Client: How does a helical binder cover a surface where exposed aromatic rings lie among charges of both signs? My target is a TLDc domain-containing protein from Glomeraceae.

Its sequence is: MTAKKNNIDSKIITTQHAELISKWIDRLKITDEIKTAYKFNLLLRGSRDGFTVEKFHEICDNKSHTITIIKVKNSNEILGGYNPIEWESNYYGNFGTTKDSFIFSFKNSGDIESYILSRVENEEFAIHNYRTNGPRFGDDLALISNYGFCENNHYENQIRETTNDFFVEEYEVFQVIR

My starting minibinder, of 73 residues, is: LLQELAELLFKEIEQLLEERERVQRRIDDSDSGSSDDDRERADLLQEGIRELYRAYDRVADEVSREQHEERRR

Modelled complex:
Amino acid sequence: MTAKKNNIDSKIITTQHAELISKWIDRLKITDEIKTAYKFNLLLRGSRDGFTVEKFHEICDNKSHTITIIKVKNSNEILGGYNPIEWESNYYGNFGTTKDSFIFSFKNSGDIESYILSRVENEEFAIHNYRTNGPRFGDDLALISNYGFCENNHYENQIRETTNDFFVEEYEVFQVIR
Amino acid sequence: LLQELAELLFKEIEQLLEERERVQRRIDDSDSGSSDDDRERADLLQEGIRELYRAYDRVADEVSREQHEERRR
């Protein structure tokens, strides 16, 4: 049996964070052992590729099983989301239906007691695809370029203590591969 | 059409985001105290972006819901 190694090319999250996200994808308890390591392939980093909505779709459209990671400007907050289905850039907009998407907060990075997981409740509205949106999870977590918004609507838990808008210091999108 | 309004709002949001970035760079590059007008301008831009986003969010959601309902049959 070979020890699993969770290397991740991230400027935002750690290998411990990646391990926890992997357990959430597989619906494992924190105390469960991971039998299969996921590989986190970097698709997009805002500081490398640009923050525009156009660039997000150019890189991420038609990619499934993605993790979005957001570092909030002037804050210790790290926000994110898992989209198991393909991103799209539809002219008229569309909702992606899934029961397996979730959003989350590593509210105080390094303090596991503060982490929040929010799985989708209204599956029909789990993912919002529109060519003028960046990554968007229901009406709950959304980016346009380096501007973000977070509320509680279609997902089970509020992941921020505020509904104020925020600016993005950095964001990354990874594709999760077994 | 609502779709055209969503795209107009999106373009306005992008324009304000770009302007705010320019203002913020001036603040970051200046000596202390010389940027009071720029700090006020950045705050006003953020408030404008927030209001435009609230409008955009409602319109985009409605466009997407109409498309979604048509597909469900």
């Amino acid at each position: 049996m070979t020890a699993k190694k969770n290397n991740i090319d991230s400027k935002i999250i750690t290998t411990q964070h990646a391990e926890l996200i992997s357990k959430w994808i597989d619906r494992l308890k924190i105390t469960d052992e991971i039998k299969t390591a996921y590989k986190f392939n970097l698709l997009l980093r805002g500081s490398r590729d640009g923050f525009t909505v156009e660039k997000f779709h150019e890189i991420c459209d038609n990619k499934s099983h993605t993790i979005t990671i957001i570092k909030v400007k002037n804050s210790n907050e790290i926000l994110g989301g898992y989209n198991p289905i393909e991103w799209e850039s539809n002219y008229y907009g569309n909702f992606g239906t899934t029961k397996d998407s979730f959003i989350f907060s590593f509210k105080n990075s390094g303090d596991i007691e503060s982490y929040i997981l929010s799985r989708v409740e209204n599956e029909e509205f789990a993912i919002h695809n529109y060519r003028t949106n960046g990554p968007r999870f229901g009406d709950d977590l959304a980016l346009i370029s380096n501007y973000g918004f977070c509320e509680n609507n279609h997902y089970e838990n509020q992941i921020r203590e505020t509904t104020n808008d925020f600016f993005v210091e950095e964001y990354e999108v990874f594709q999760v591969i077994r | 059409l609502l779709q055209e309004l969503a795209e107009l709002l999106f373009k306005e949001i992008e324009q304000l985001l770009e302007e705010r970035e320019r203002v913020q760079r001036r603040i970051d590059d200046s000596d202390s105290g010389s940027s009071d007008d720029d700090r006020e301008r950045a705050d006003l831009l953020q408030e404008g972006i927030r209001e435009l986003y609230r409008a955009y969010d409602r319109v985009a959601d409605e466009v997407s819901r109409e498309q979604h309902e048509e597909r469900r049959r």

Consultant: It needs to bury the rings while giving nearby polar groups partners. All structures and effects on binding here are a model's plausible guesses, computed rather than measured. Mutations are always in the binder, and each variant is compared with the parent sequence, the best design so far.

Client: Is the E14Q, R72P variant an improvement over the starting design?

Consultant: No, it's predicted to be a large step backward. E14 on helix 1 only grazes target S145, and glutamine finds no steady partner. On helix 2, proline removes R72's salt bridge to target E124. The binder shifts, also losing E7's bridge to target R131. Either mutation could be responsible.

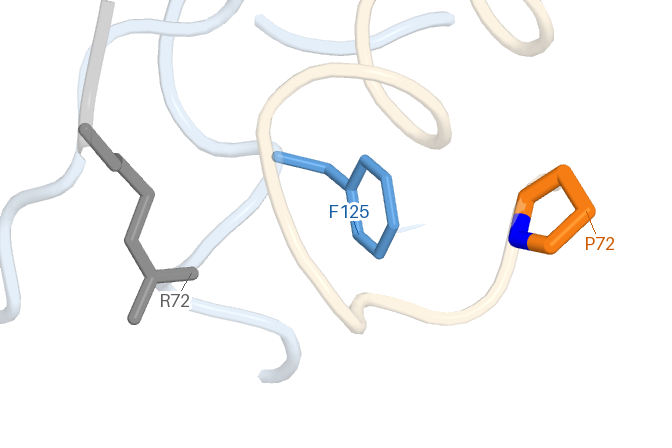
R72P is shown with target F125, with the old side chain gray, the new one orange and target residues blue. These views use one predicted model apiece and draw its polar contacts as dashes; the text goes by what most predictions agree on, which may be fewer bonds.

Client: Does the Y56A, D61N variant, changed on helix 2, bind more tightly than the parent sequence?

Consultant: No, much less tightly, by prediction. Y56 packs against target T132 and I144 and hydrogen-bonds to T132 and N133. Alanine has neither ring nor hydroxyl, and meets target Y130 in a different pose. N61 trades an unfavorable charge near target D139 for contact with F95 and F125. Losing the tyrosine probably outweighs that relief.

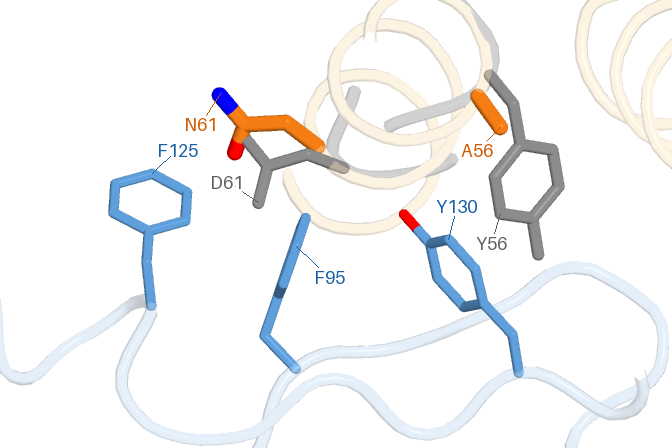
Y56A and D61N are shown with target F95, F125 and Y130.

Client: How do Q3E and F10V, on helix 1, look for binding?

Consultant: Poor; predicted binding deteriorates. E3 lies against target Y91 and Y92 as glutamine does. F10 spans target V53, T132 and I144, whereas the shorter valine misses V53, which may leave that patch underfilled.

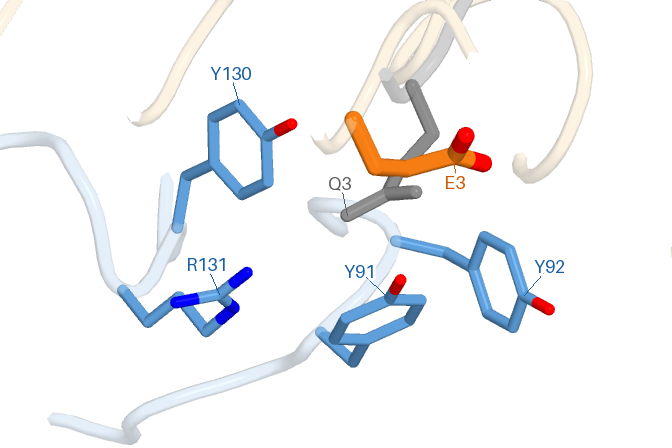
Q3E is shown with target Y91, Y92, Y130 and R131.

Client: How does the E21D, S64G variant stack up against the parent sequence?

Consultant: Far behind it in the model. D21 on helix 1 preserves the hydrogen bond to target N146. S64 on helix 2 nestles against target G93, F95 and H128, hydrogen-bonding to the histidine, while glycine only skims the area. The lost bond and glycine's weak helix preference are plausible causes.

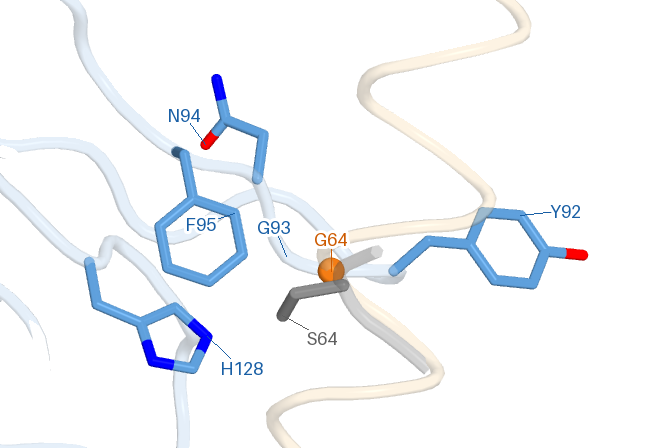
S64G is shown with target Y92, G93, N94, F95 and H128.

Client: What is the net effect of F10V with Q67L?

Consultant: A large net loss in computed binding. Valine again gives up target V53, while position 67 on helix 2 touches target Y92 with either side chain. The contacts don't explain why this pair fares worse than F10V with Q3E.

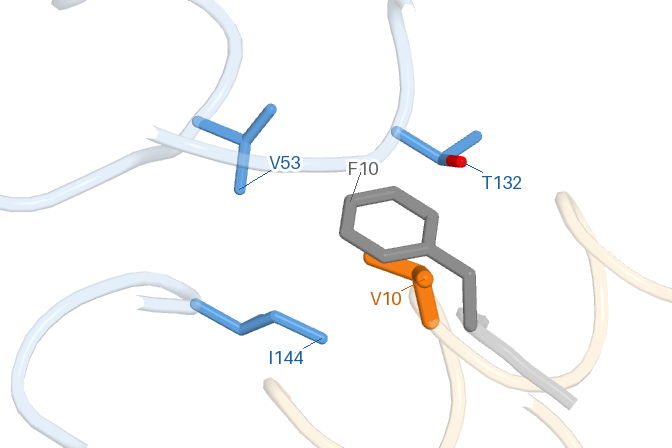
F10V is shown with target V53, T132 and I144.

Client: Tell me whether E14F with Y56I hurts or helps.

Consultant: It hurts predicted binding badly. In a shifted pose, the previously peripheral position 14 puts its new ring on target T132 and I144. I56 moves to target Y130 and cannot make the tyrosine's hydrogen bonds. Nonpolar cover alone seems a poor substitute for them.

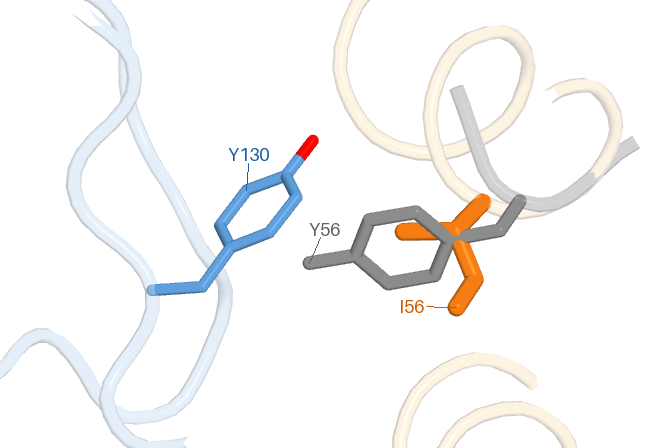
Y56I is shown with target Y130.

Client: Is the A6W, F10N variant an improvement?

Consultant: No, the model has it falling far back. A6 on helix 1 rests on target Y130, but tryptophan lies on Y92 and G93 as the binder shifts. N10 abandons the phenylalanine's patch to hydrogen-bond with target Y130 and the Y91 backbone. These new contacts apparently cannot repay the lost packing.

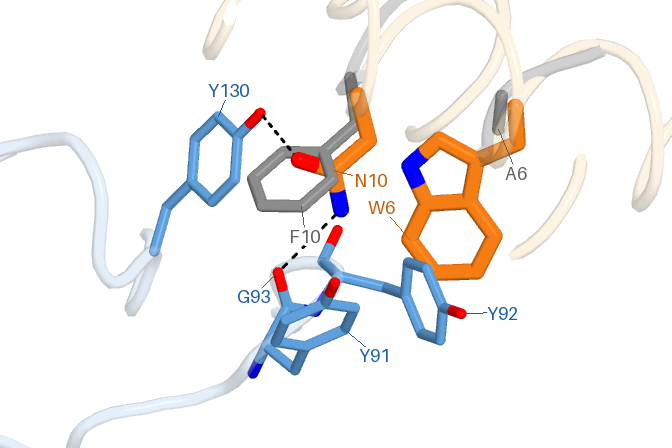
F10N and A6W are shown with target Y91, Y92, G93 and Y130.

Client: Does the A6Y, Y53V variant bind more tightly?

Consultant: No, it's expected to bind far less tightly. Y6 leaves target Y130 and merely brushes Y91 and Y92. On helix 2, V53 retains the tyrosine's neighbors, target I144, Y147 and F149, but presumably fills less space. Binder F10 and Y56 also lose hold of target I144, suggesting a wider loosening.

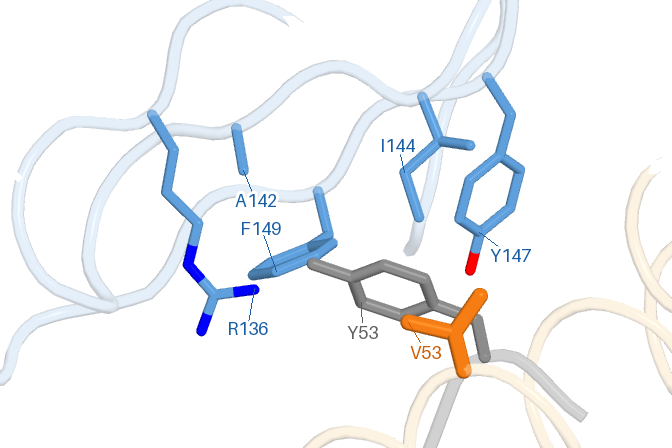
Y53V is shown with target R136, A142, I144, Y147 and F149.

Client: How do Q46N and Y56M look?

Consultant: Very poor; modelled binding deteriorates sharply. In the parent sequence, Q46 on helix 2 leans on target F167. The variant has no reliable pose to inspect, but methionine cannot reproduce Y56's hydroxyl bonds, a deficit shared with alanine and isoleucine.

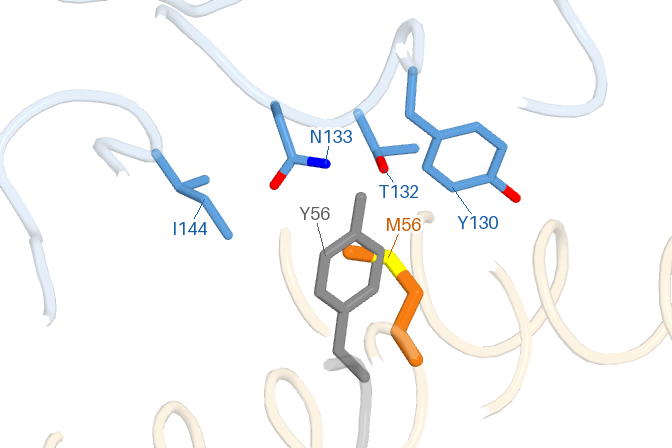
Y56M is shown with target Y130, T132, N133 and I144.

Client: How does Q3E with I49E compare with the parent sequence?

Consultant: Far behind it, with no dependable placement predicted. I49 on helix 2 normally sits against target Y147. Burying a carboxylate there would be costly, which makes I49E the likelier culprit, though it isn't tested alone.

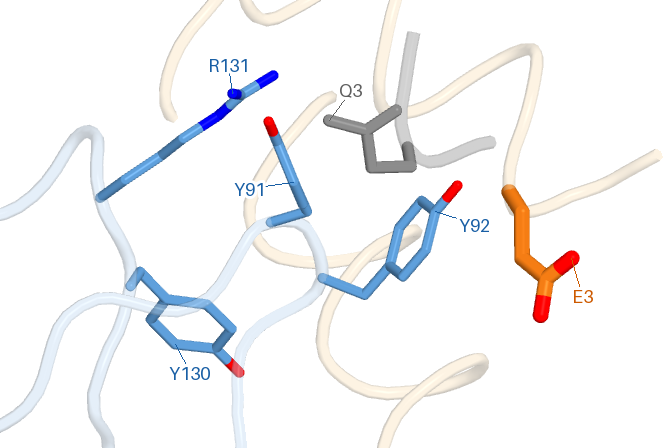
Q3E is shown with target Y91, Y92, Y130 and R131.

Client: What is the net effect of A6F with S64N?

Consultant: A heavy predicted loss, and the binding arrangement becomes uncertain. Both mutations enlarge small residues that lie close to the target, A6 against its Y130 and S64 against its G93, F95 and H128. Crowding is a reasonable guess.

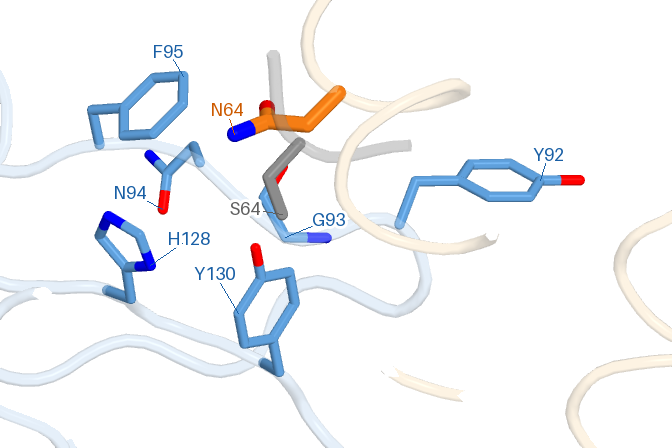
S64N is shown with target G93, N94, F95 and H128.

Client: Does E7D with R50K hurt or help?

Consultant: It hurts computed binding, although both charges are conserved. D7 on helix 1 still pairs with target R131. R50 on helix 2 forms a salt bridge with target D165, which lysine scarcely reaches. Arginine's length and broad charged tip may matter here.

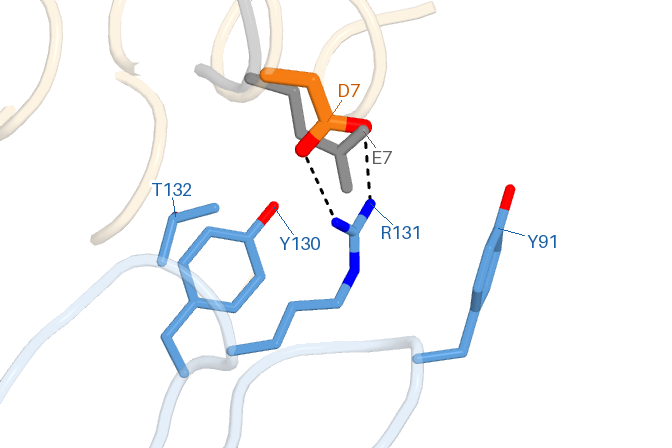
E7D is shown with target Y91, Y130, R131 and T132.

Client: Is the V63L, Q67N variant an improvement?

Consultant: Yes, a predicted improvement, and it replaces the starting design as the parent sequence. On helix 2, V63 touches target Y92, while the longer leucine reaches Y130. N67 keeps glutamine's contact with target Y92 and adds a hydrogen bond to the G93 backbone. Binder Y56 also gains contact with target Y130. Better ring coverage and the new bond could both contribute.

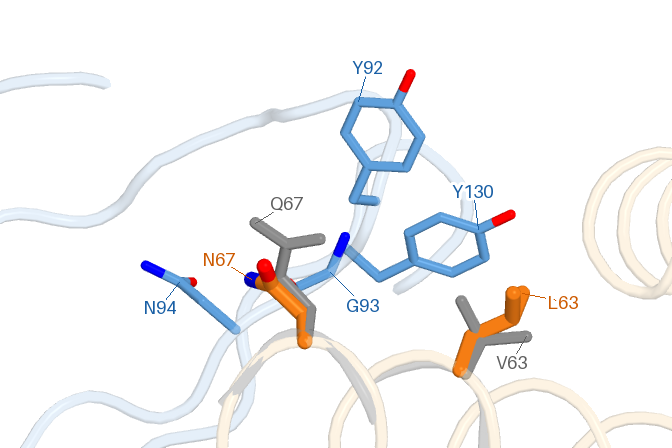
Q67N and V63L are shown with target Y92, G93, N94 and Y130.

Client: Does adding L17V and R54E make it bind more tightly?

Consultant: No, less tightly in the model. V17 on helix 1 still meets target Y147 and F167. In the parent sequence, R54 on helix 2 lies against target F149 and pairs with E151. Glutamate loses both, plausibly because it is shorter and repelled by that acid.

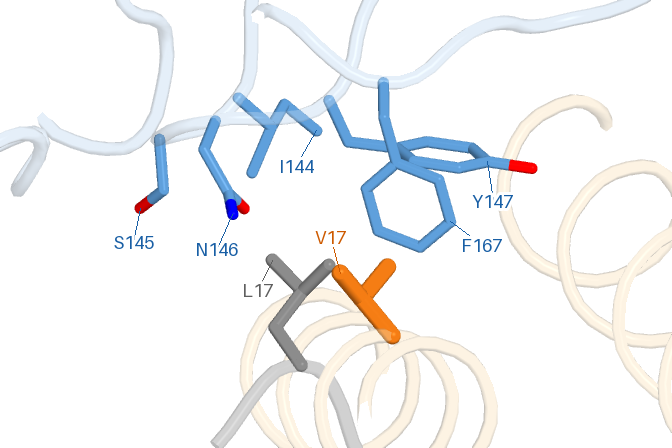
L17V is shown with target I144, S145, N146, Y147 and F167.

Client: How do Q3H and D57R look for binding?

Consultant: Promising: predicted binding improves, and both join the parent sequence. H3 gives up glutamine's contacts with target Y91 and Y92 and only grazes Y130. On helix 2, D57 pairs with target R136 but sits near the acidic D139. Arginine packs against both, hydrogen-bonds to the D139 backbone and bridges to target E151. Its charge is now close to target R136, but binder D61 picks up that salt bridge. This network is the likelier source of the gain, though neither mutation is isolated.

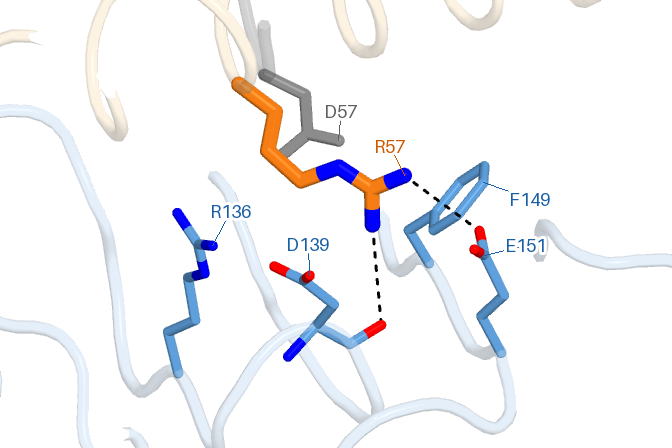
D57R is shown with target R136, D139, F149 and E151.

Client: How does the L17E, R57Y variant stack up?

Consultant: Far behind the parent sequence by prediction, with no trustworthy pose. Glutamate puts a charge where L17 covers target Y147 and F167, and tyrosine cannot keep R57's salt bridge to target E151. Either could undermine the interface.

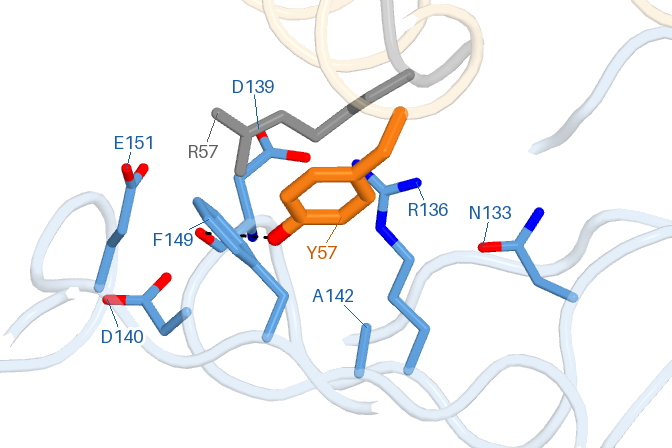
R57Y is shown with target R136, D139, F149 and E151.

Client: Which design comes out best overall?

Consultant: The one carrying Q3H, D57R, V63L and Q67N, which is predicted to bind better than the start.

Its sequence is: LLHELAELLFKEIEQLLEERERVQRRIDDSDSGSSDDDRERADLLQEGIRELYRAYRRVADELSRENHEERRR

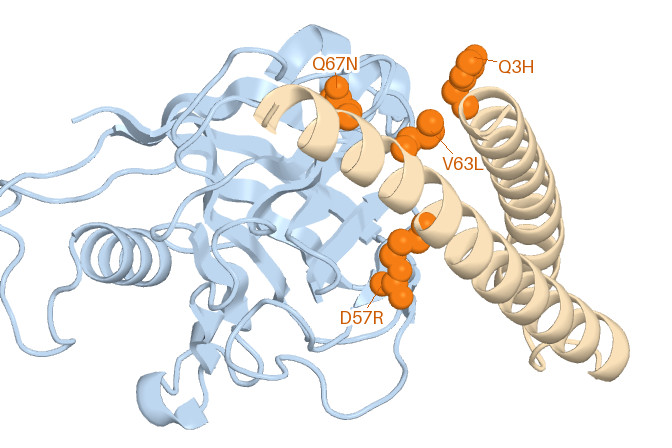
The final complex is shown with the target pale blue, the binder pale orange and side chains that differ from the start as orange spheres.

Client: What does this target want from a binder?

Consultant: The mutations come in pairs, so individual preferences are inferred. The predictions favor aromatic side chains at binder positions 10, 53 and 56 around target I144, with tyrosine at 56 to hydrogen-bond to target T132 and N133. They favor nonpolar L17 and I49 over target Y147 and F167, and small A6 and S64 where the helices come close to the target. Leucine at 63 and asparagine at 67 together suit target Y92, G93 and Y130.

For charge, they favor arginines at binder positions 50, 54 and 57 facing target D165 and E151, with binder E7, D61 and R72 pairing with target R131, R136 and E124 respectively. They argue against shrinking the central aromatics, adding bulk at 6 or 64, placing acids at 17, 49 or 54, and putting glycine at 64 or proline at 72.